The starting design was a 67-residue helical minibinder that lay with its second helix against an ABC transporter substrate-binding protein from Alphaproteobacteria. All structures and binding outcomes described here were computed, and none was measured.

Target sequence: MRSRRAIIQSGMAAGATLAVPGLLLAAASPDAIKGAAGFIKAIAARAIDILQANSDKIEAREAQFRDLLSNGFDMPFIARFVLGKHWRKATPQQRADYQALFTEFILQSYSRRMGGYSGESFSVAGARAAGKKDVLVRTKIVRPGGPPIKADWRVRPKDGQYRIIDIMVEGVSMAVTQRSEFNAVVRRGGMQGLLQALRARTEKFGVAS

Starting binder sequence: MSLKEKYIKKLDEMYEKIKKQGKFFTSYQFKVLYKYVRNRIKEMKDEKEMEKFYEREVKKLEEILKQ

Predicted complex (target, then binder):
Amino acid sequence: MRSRRAIIQSGMAAGATLAVPGLLLAAASPDAIKGAAGFIKAIAARAIDILQANSDKIEAREAQFRDLLSNGFDMPFIARFVLGKHWRKATPQQRADYQALFTEFILQSYSRRMGGYSGESFSVAGARAAGKKDVLVRTKIVRPGGPPIKADWRVRPKDGQYRIIDIMVEGVSMAVTQRSEFNAVVRRGGMQGLLQALRARTEKFGVAS
Amino acid sequence: MSLKEKYIKKLDEMYEKIKKQGKFFTSYQFKVLYKYVRNRIKEMKDEKEMEKFYEREVKKLEEILKQ
């Protein structure tokens, strides 16, 4: 039988290996990196399918992109991140209104500007751990008649699934840029000013808000 | 001034204009396209291709500014 010292060291080694605080701050596993890359490929394929099937039907395209956002993006997290320090000062009703309007703002800002499918192709160029839990998936969007666009996707594992929490296109974070813009609006006119601006921007007042 | 320097200067002037306008919620799409065009102009070697690319992409930037 092992000595009491050997038993203690075996327990400490196992516990220390699994529970060292600095090592628990380590990055996403190789399986999570591969899974996030596959997830981004699936999201891109779905987005292309939506564009191909609905090239001239803005409303149908918007409805399907809403489903893509709901299933592929952590919209509650992104909306809260974009509001930043102003989240704590918002009432429960303001938070609910804001989250609904933020989703509509994203849909209308991006689905309206997509002029339909023009033969773009999408490829994953690599993936790596980012921060404590996230995966950064690097992609290229190849367009007819122009050099590729570089897009990086920040993916977070959540509840047994993957969710996008940011897009960085040509080195520009969507979430960080939106936070700077929203901060400026709240500083000028408070949460009410932001909500009014989001309503005015979305053109479709009366969408379930 | 070289063709690259001329185009980069024009792009930077457009970017400063949208920042001063303070247009609500247009800056991300403009900033992305601005960065894309600027980065690619810096990488291009063929002036004829650069001019064709610049003229095409600047129209898109101008359309964003009109919204």

In the loop before helix 2, binder Phe24 and Phe25 occupied a largely hydrophobic patch formed by target Phe105, Phe182, Val185, Ala197, Leu198 and Arg201. Along the helix, binder Ser27 hydrogen-bonded to target Glu181, and binder Tyr28, Lys31, Val32 and Lys35 gathered around target Val172. Farther on, binder Tyr36, Arg40 and Phe53 met the target loop carrying Pro147. This design was the first baseline, meaning the best design so far, on which each step was built and against which it was judged.

The first step, K31W+F53Q, was predicted to diminish binding sharply. Binder Lys31 had rested on target Val172, and binder Phe53, in helix 3, on target Pro147. The variant could not be placed with confidence, so the added bulk at one site could not be separated from the lost ring at the other.

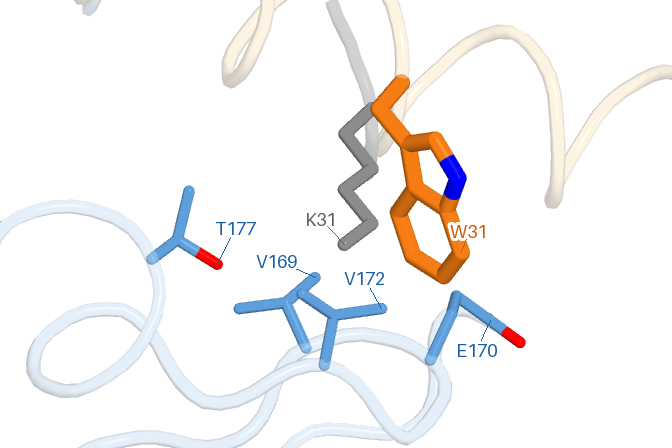
Binder K31W near target Val169, Glu170, Val172 and Thr177, with the old side chain in gray, the new one in orange and target residues in blue. Only one of the repeated predictions is pictured each time, with dashes for its possible hydrogen bonds; the text follows the consensus of the predictions, so the two can differ.

With Q29E+V32S, predicted affinity fell steeply. Binder Gln29 had hydrogen-bonded to target Arg113 and the Ser109 backbone while lying against Tyr110, and binder Val32 had touched target Val169 and Val172. The pair added a charge and removed nonpolar surface on helix 2, but no reliable pose emerged to show which mattered.

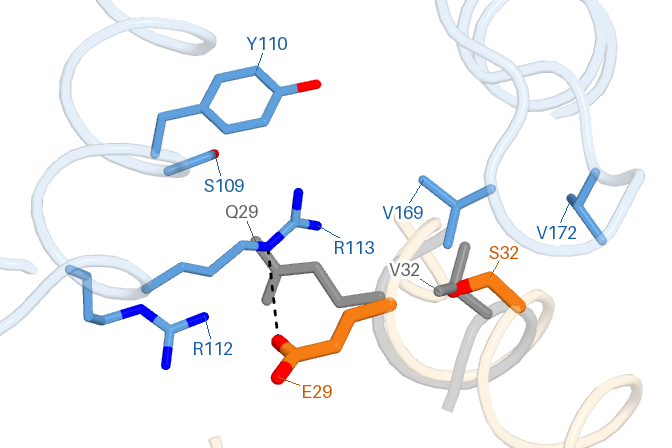
Binder Q29E+V32S with target Ser109, Tyr110, Arg113, Val169 and Val172.

Q29L+Q67W made the design far less likely to bind, by the model. Leucine cannot form the side-chain hydrogen bonds of binder Gln29, whereas the terminal Gln67 had only grazed target Arg113. A second setback involving position 29 suggested that its amide was useful, although neither variant isolated it or gave a dependable pose.

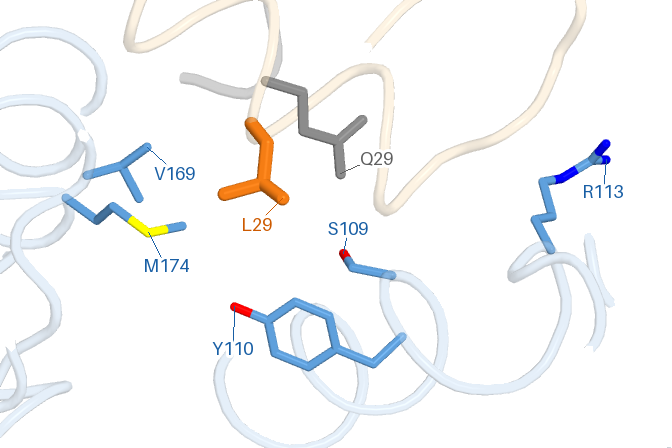
Binder Q29L beside target Ser109, Tyr110 and Arg113.

Next came Y15N+F25Y, which improved predicted binding and became the baseline. Binder position 15, in helix 1, had no steady target contact before or after. Binder Tyr25 kept target Phe105 and Arg201 but gave up Phe182, Ala197 and Leu198, while binder Phe24 gained Phe105 and Leu198. Binder Ser27 lost its backbone hydrogen bond to target Glu181, and binder Gln29 its packing on target Tyr110 and bond to Arg113. The more polar ring may have left the hydrophobic patch to Phe24, though neither change was tested alone.

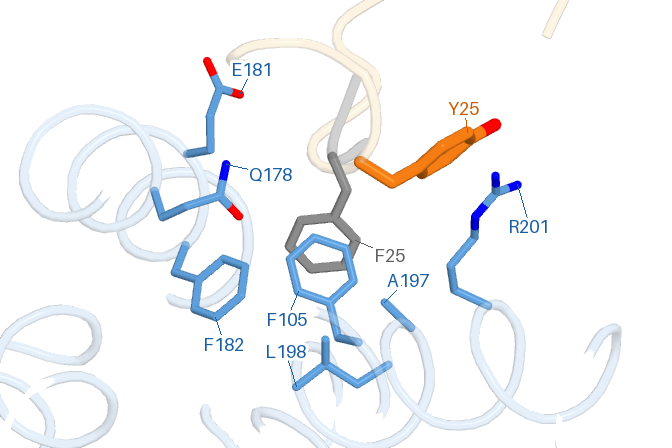
Binder F25Y among target Phe105, Phe182, Ala197, Leu198 and Arg201.

K35Q+Y36E underperformed the new baseline in silico by a wide margin. Binder Lys35 had leaned on target Val172. Binder Tyr36 had covered target Pro147, Ile149 and Glu170, with hydrogen bonds to Arg143 and the Pro147 backbone. Replacing that ring with an acid near Glu170 was a plausible cause, but the pose was too uncertain to confirm it.

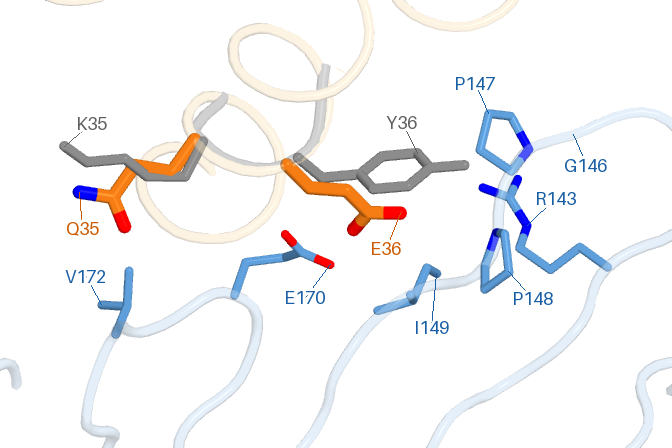
Binder K35Q+Y36E laid onto the earlier design's pose, with target Arg143, Pro147, Ile149, Glu170 and Val172.

After F24H+Y36V, predicted binding was greatly reduced. Binder Phe24 had spanned the hydrophobic patch, for which histidine is smaller and more polar, and valine lacks the reach and hydroxyl of binder Tyr36. Either end of the interface could have suffered, and the model settled on no clear arrangement.

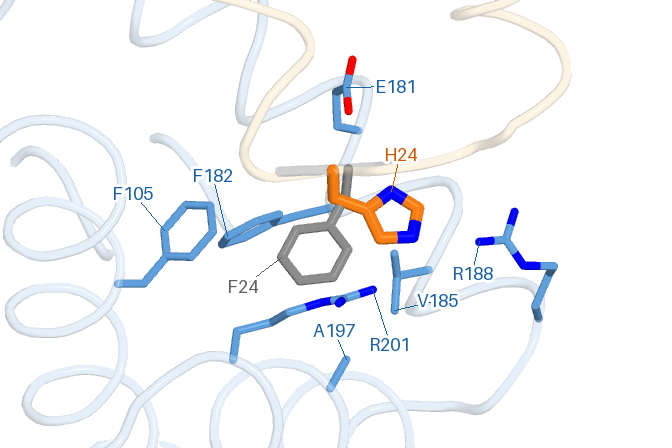
Binder F24H facing target Phe105, Phe182, Val185, Ala197 and Arg201.

The single change R40L lowered predicted affinity. Binder Arg40 had made a salt bridge with target Glu170 and a hydrogen bond to the Pro148 backbone, despite the like charge of Lys150 nearby. Leucine kept only the contact with target Pro147, and binder Tyr36 and Phe53 both stopped packing against that proline. The branched side chain may therefore have crowded its neighbors off the loop.

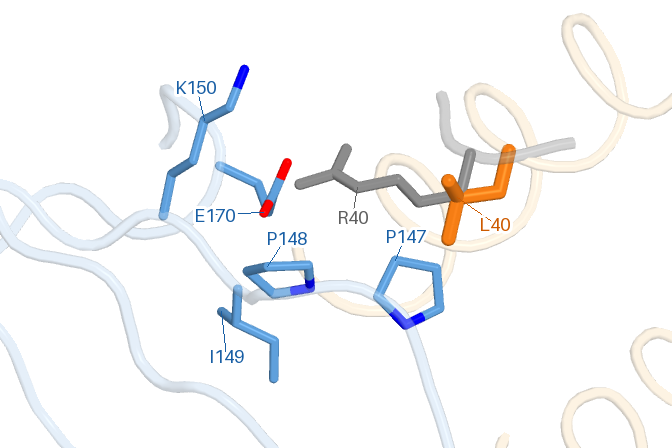
Binder R40L next to target Pro147, Pro148, Lys150 and Glu170.

The S27A+K31M variant was much less likely to bind, by the model. Alanine removed the hydroxyl through which binder Ser27 had bonded to target Glu181, and methionine removed the charge of binder Lys31 beside target Val172. Without a trustworthy pose, the share of each remained unknown.

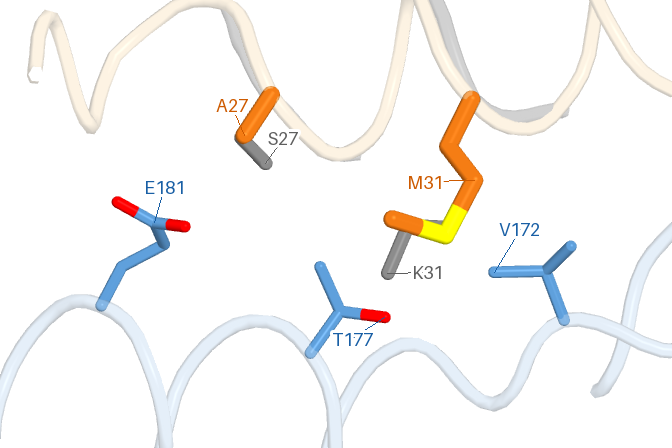
Binder S27A+K31M with target Val172, Thr177 and Glu181.

In helix 3, R56K+K60M was predicted to diminish binding. Binder Met60 no longer put a positive charge near target Arg143, but binder Lys56 now did, and it lacked the hydrogen bond from Arg56 to the target Gly145 backbone. The repulsion seemed merely to have moved, and a new bond from binder Gln67 to target Arg201 apparently did not compensate.

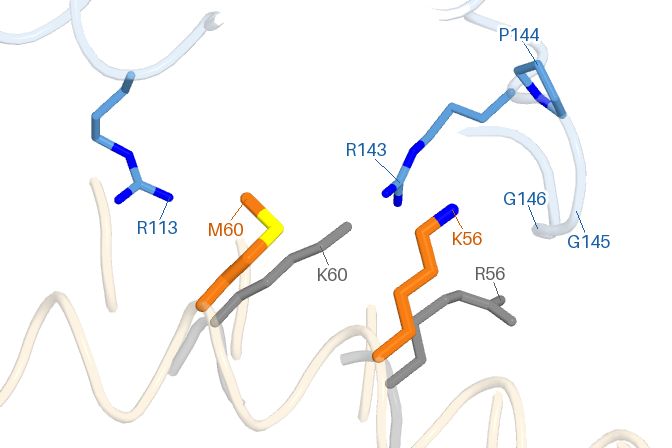
Binder R56K+K60M near target Arg113, Arg143 and Gly145.

G22I+F24L caused a large fall in predicted affinity. Binder Ile22 reached target Ala184, while binder Leu24 held much of the hydrophobic patch but lost target Val185 and Arg201. Binder Ser27 regained its backbone bond to target Glu181. These contacts did not readily explain so large a drop, and the loss of glycine's flexibility in the loop may have contributed.

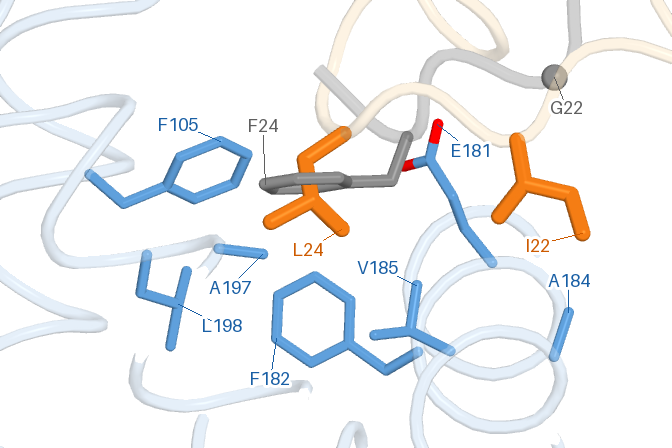
Binder G22I+F24L with target Phe105, Phe182, Ala184, Val185 and Leu198.

For Y28D+F53I, predicted binding was severely reduced. Binder Tyr28 had lain across target Val172, Ser173, Met174 and Thr177, and binder Phe53 against target Pro147. A short, charged aspartate is probably a poor substitute for a ring on that surface, but both rings went at once and the complex could not be modelled reliably.

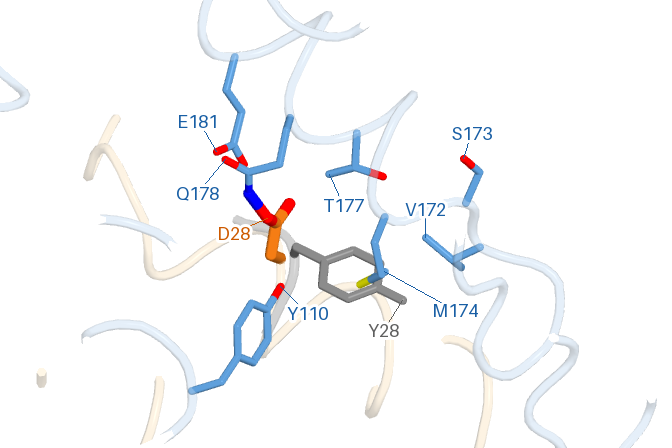
Binder Y28D amid target Tyr110, Val172, Ser173, Met174 and Thr177.

F24H+Y25F underperformed in silico. Binder His24 kept only target Val185 from the patch and hydrogen-bonded to Arg188, while the restored binder Phe25 spread across the patch as far as target Leu194. One ring thus appeared able to stand in partly for the other, though the model preferred Phe24 with Tyr25.

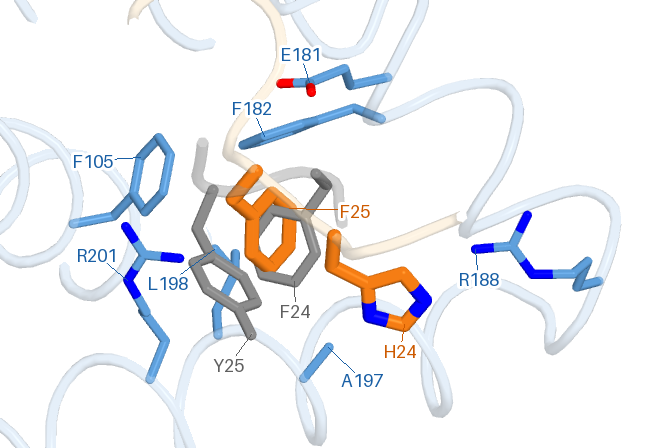
Binder F24H+Y25F with target Phe105, Phe182, Arg188, Leu198 and Arg201.

When F24P was made alone, predicted affinity fell. Binder Pro24 touched only target Glu181, binder Tyr25 came away from target Phe105 and Arg201, and binder Ser27 no longer packed against Glu181. Phe24 seemed both to fill the patch and to help position its neighbors, although proline's backbone constraint could also have displaced them.

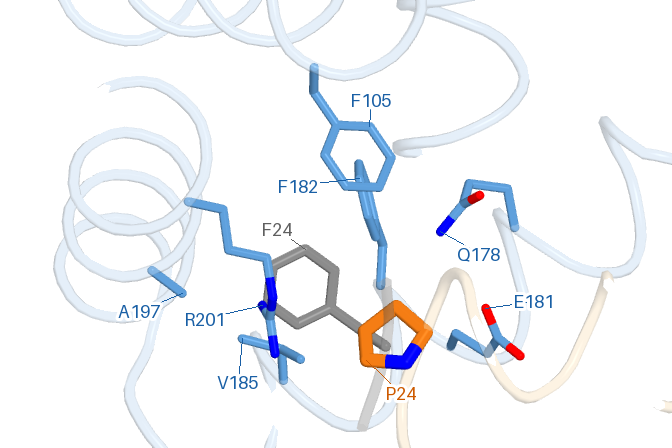
Binder F24P near target Phe105, Glu181, Phe182 and Arg201.

S27N was predicted to diminish binding strongly. Binder Asn27 still packed against target Glu181 and hydrogen-bonded to it, and the only contact lost was between binder Val32 and target Val172. The longer side chain may have nudged helix 2, but the contacts accounted for little of the effect.

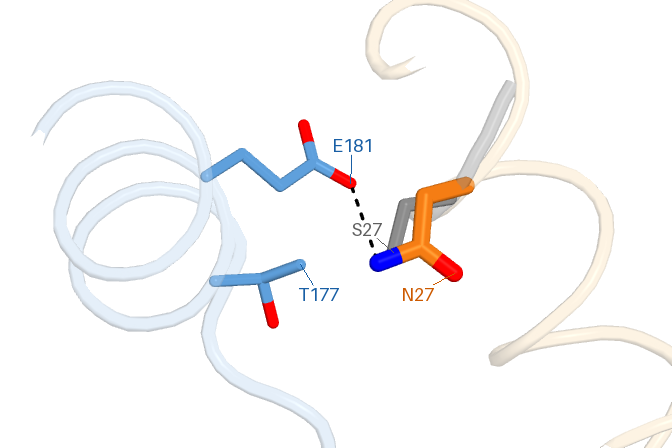
Binder S27N beside target Thr177 and Glu181.

At the same position, S27L left the design far less likely to bind, by the model. Leucine touched target Glu181 but could not hydrogen-bond to it. Together with the asparagine result, this suggested that the site needed a side chain both small and polar.

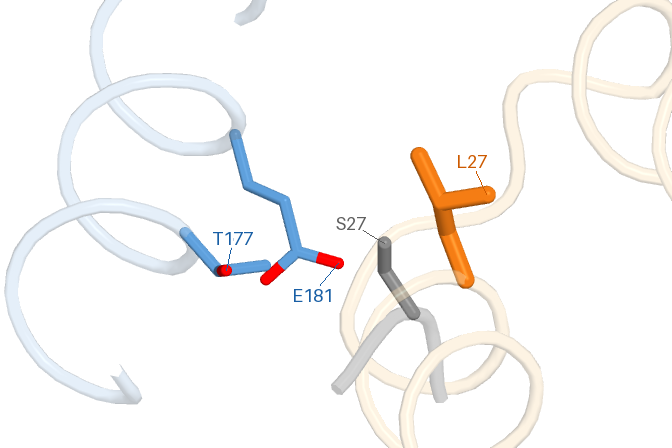
Binder S27L beside target Thr177 and Glu181.

R40A was predicted to boost binding and was carried forward. Like leucine, binder Ala40 kept target Pro147 while giving up the Glu170 salt bridge, the Pro148 hydrogen bond and the closeness to Lys150. This time binder Tyr36 and Phe53 stayed on the proline. Binder Phe53 and Arg56 also gained packing on target Gly146 and Gly145, respectively, although Arg56 drew near the like charge of target Arg143. The salt bridge was evidently dispensable, and a small side chain probably let helix 3 settle against the target loop.

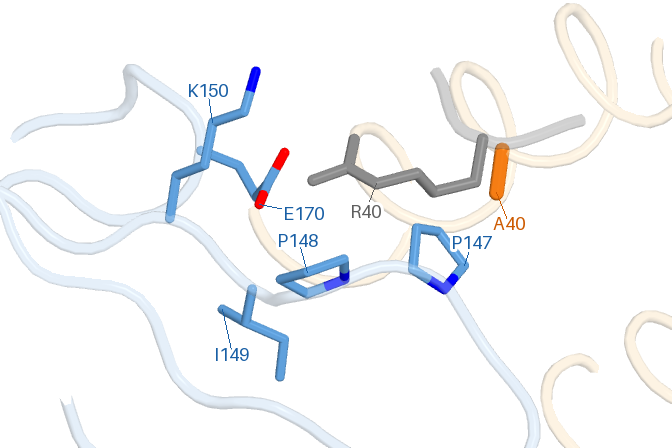
Binder R40A next to target Pro147, Pro148, Lys150 and Glu170.

Y28F+V32S outperformed that baseline in silico and replaced it. Binder Phe28 lost the tyrosine's hydrogen bonds to the target Val169 and Val172 backbone but added packing on Tyr110 and Val169, while binder Ser32 kept Val169 and released Val172. Binder Phe24 and Gln29 picked up target Arg201 and Tyr110, respectively, and binder Ser27 recovered its backbone bond to target Glu181, whereas binder Tyr36 lost its bond to target Arg143. The smaller pair may have seated helix 2 more snugly, though neither change could be credited alone. The result also made Q29E the likelier culprit in Q29E+V32S.

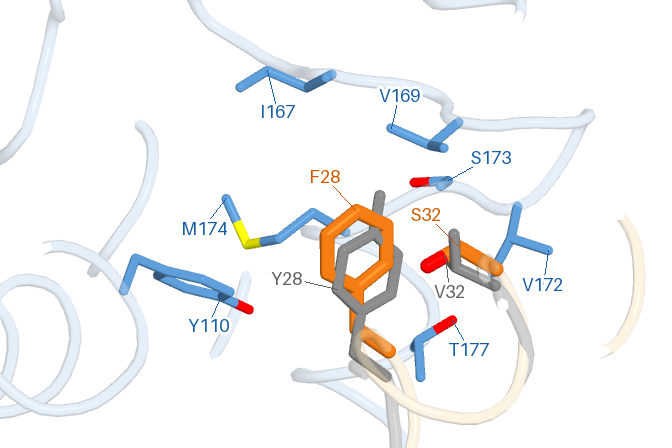
Binder Y28F+V32S among target Tyr110, Val169, Val172, Met174 and Thr177.

With K20R, predicted binding was essentially unchanged, and the baseline was kept. Neither lysine nor arginine at this position in binder helix 1 made steady contact with the target, consistent with a conservative swap outside the interface.

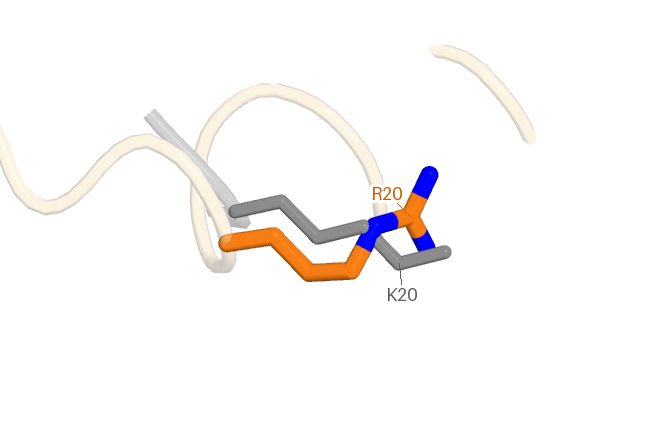
Binder K20R, with no target residue close enough to be drawn.

The best design overall carried Y15N+F25Y+Y28F+V32S+R40A. Its predicted binding was greatly improved over the start, and its interface was modelled with confidence.

Final binder sequence: MSLKEKYIKKLDEMNEKIKKQGKFYTSFQFKSLYKYVRNAIKEMKDEKEMEKFYEREVKKLEEILKQ

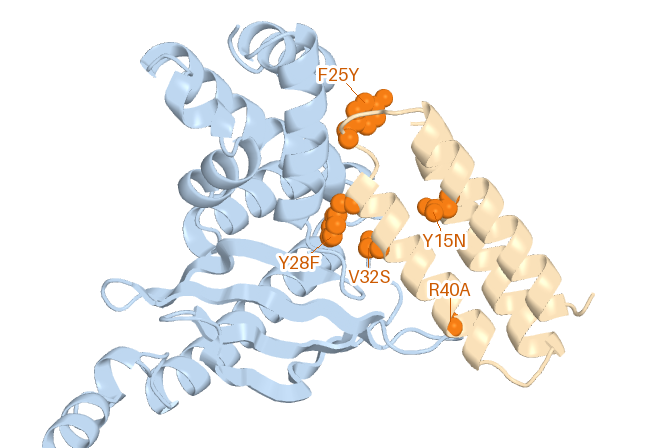
The whole final complex, with the target in pale blue, the binder in pale orange and side chains that differ from the start as orange spheres.

Against this target, the predictions favored aromatic side chains at three sites. Binder Phe24, with Tyr25 alongside, covered the hydrophobic patch around target Phe105 and Phe182. Binder Phe28 lay among target Tyr110, Val169, Val172 and Met174, accompanied by a small serine at binder position 32. Binder Tyr36 and Phe53 held target Pro147, although the evidence for them came only from paired changes. The favored polar residues were a compact Ser27 facing target Glu181 and, less certainly, a neutral Gln29 and an Arg56 bonding to the target backbone at Ser109 and Gly145, respectively. At binder position 40, alanine was preferred to both arginine and leucine.

The predictions argued against enlarging binder Ser27 or replacing Phe24 with proline. Paired changes also cautioned against swapping the binder's interface rings for aliphatic or strongly polar side chains, placing acids at positions 28, 29 or 36, and disturbing Gly22 or the lysines at 31 and 35 beside target Val172. Overall, close fit appeared to matter more to the model than keeping every hydrogen bond or salt bridge.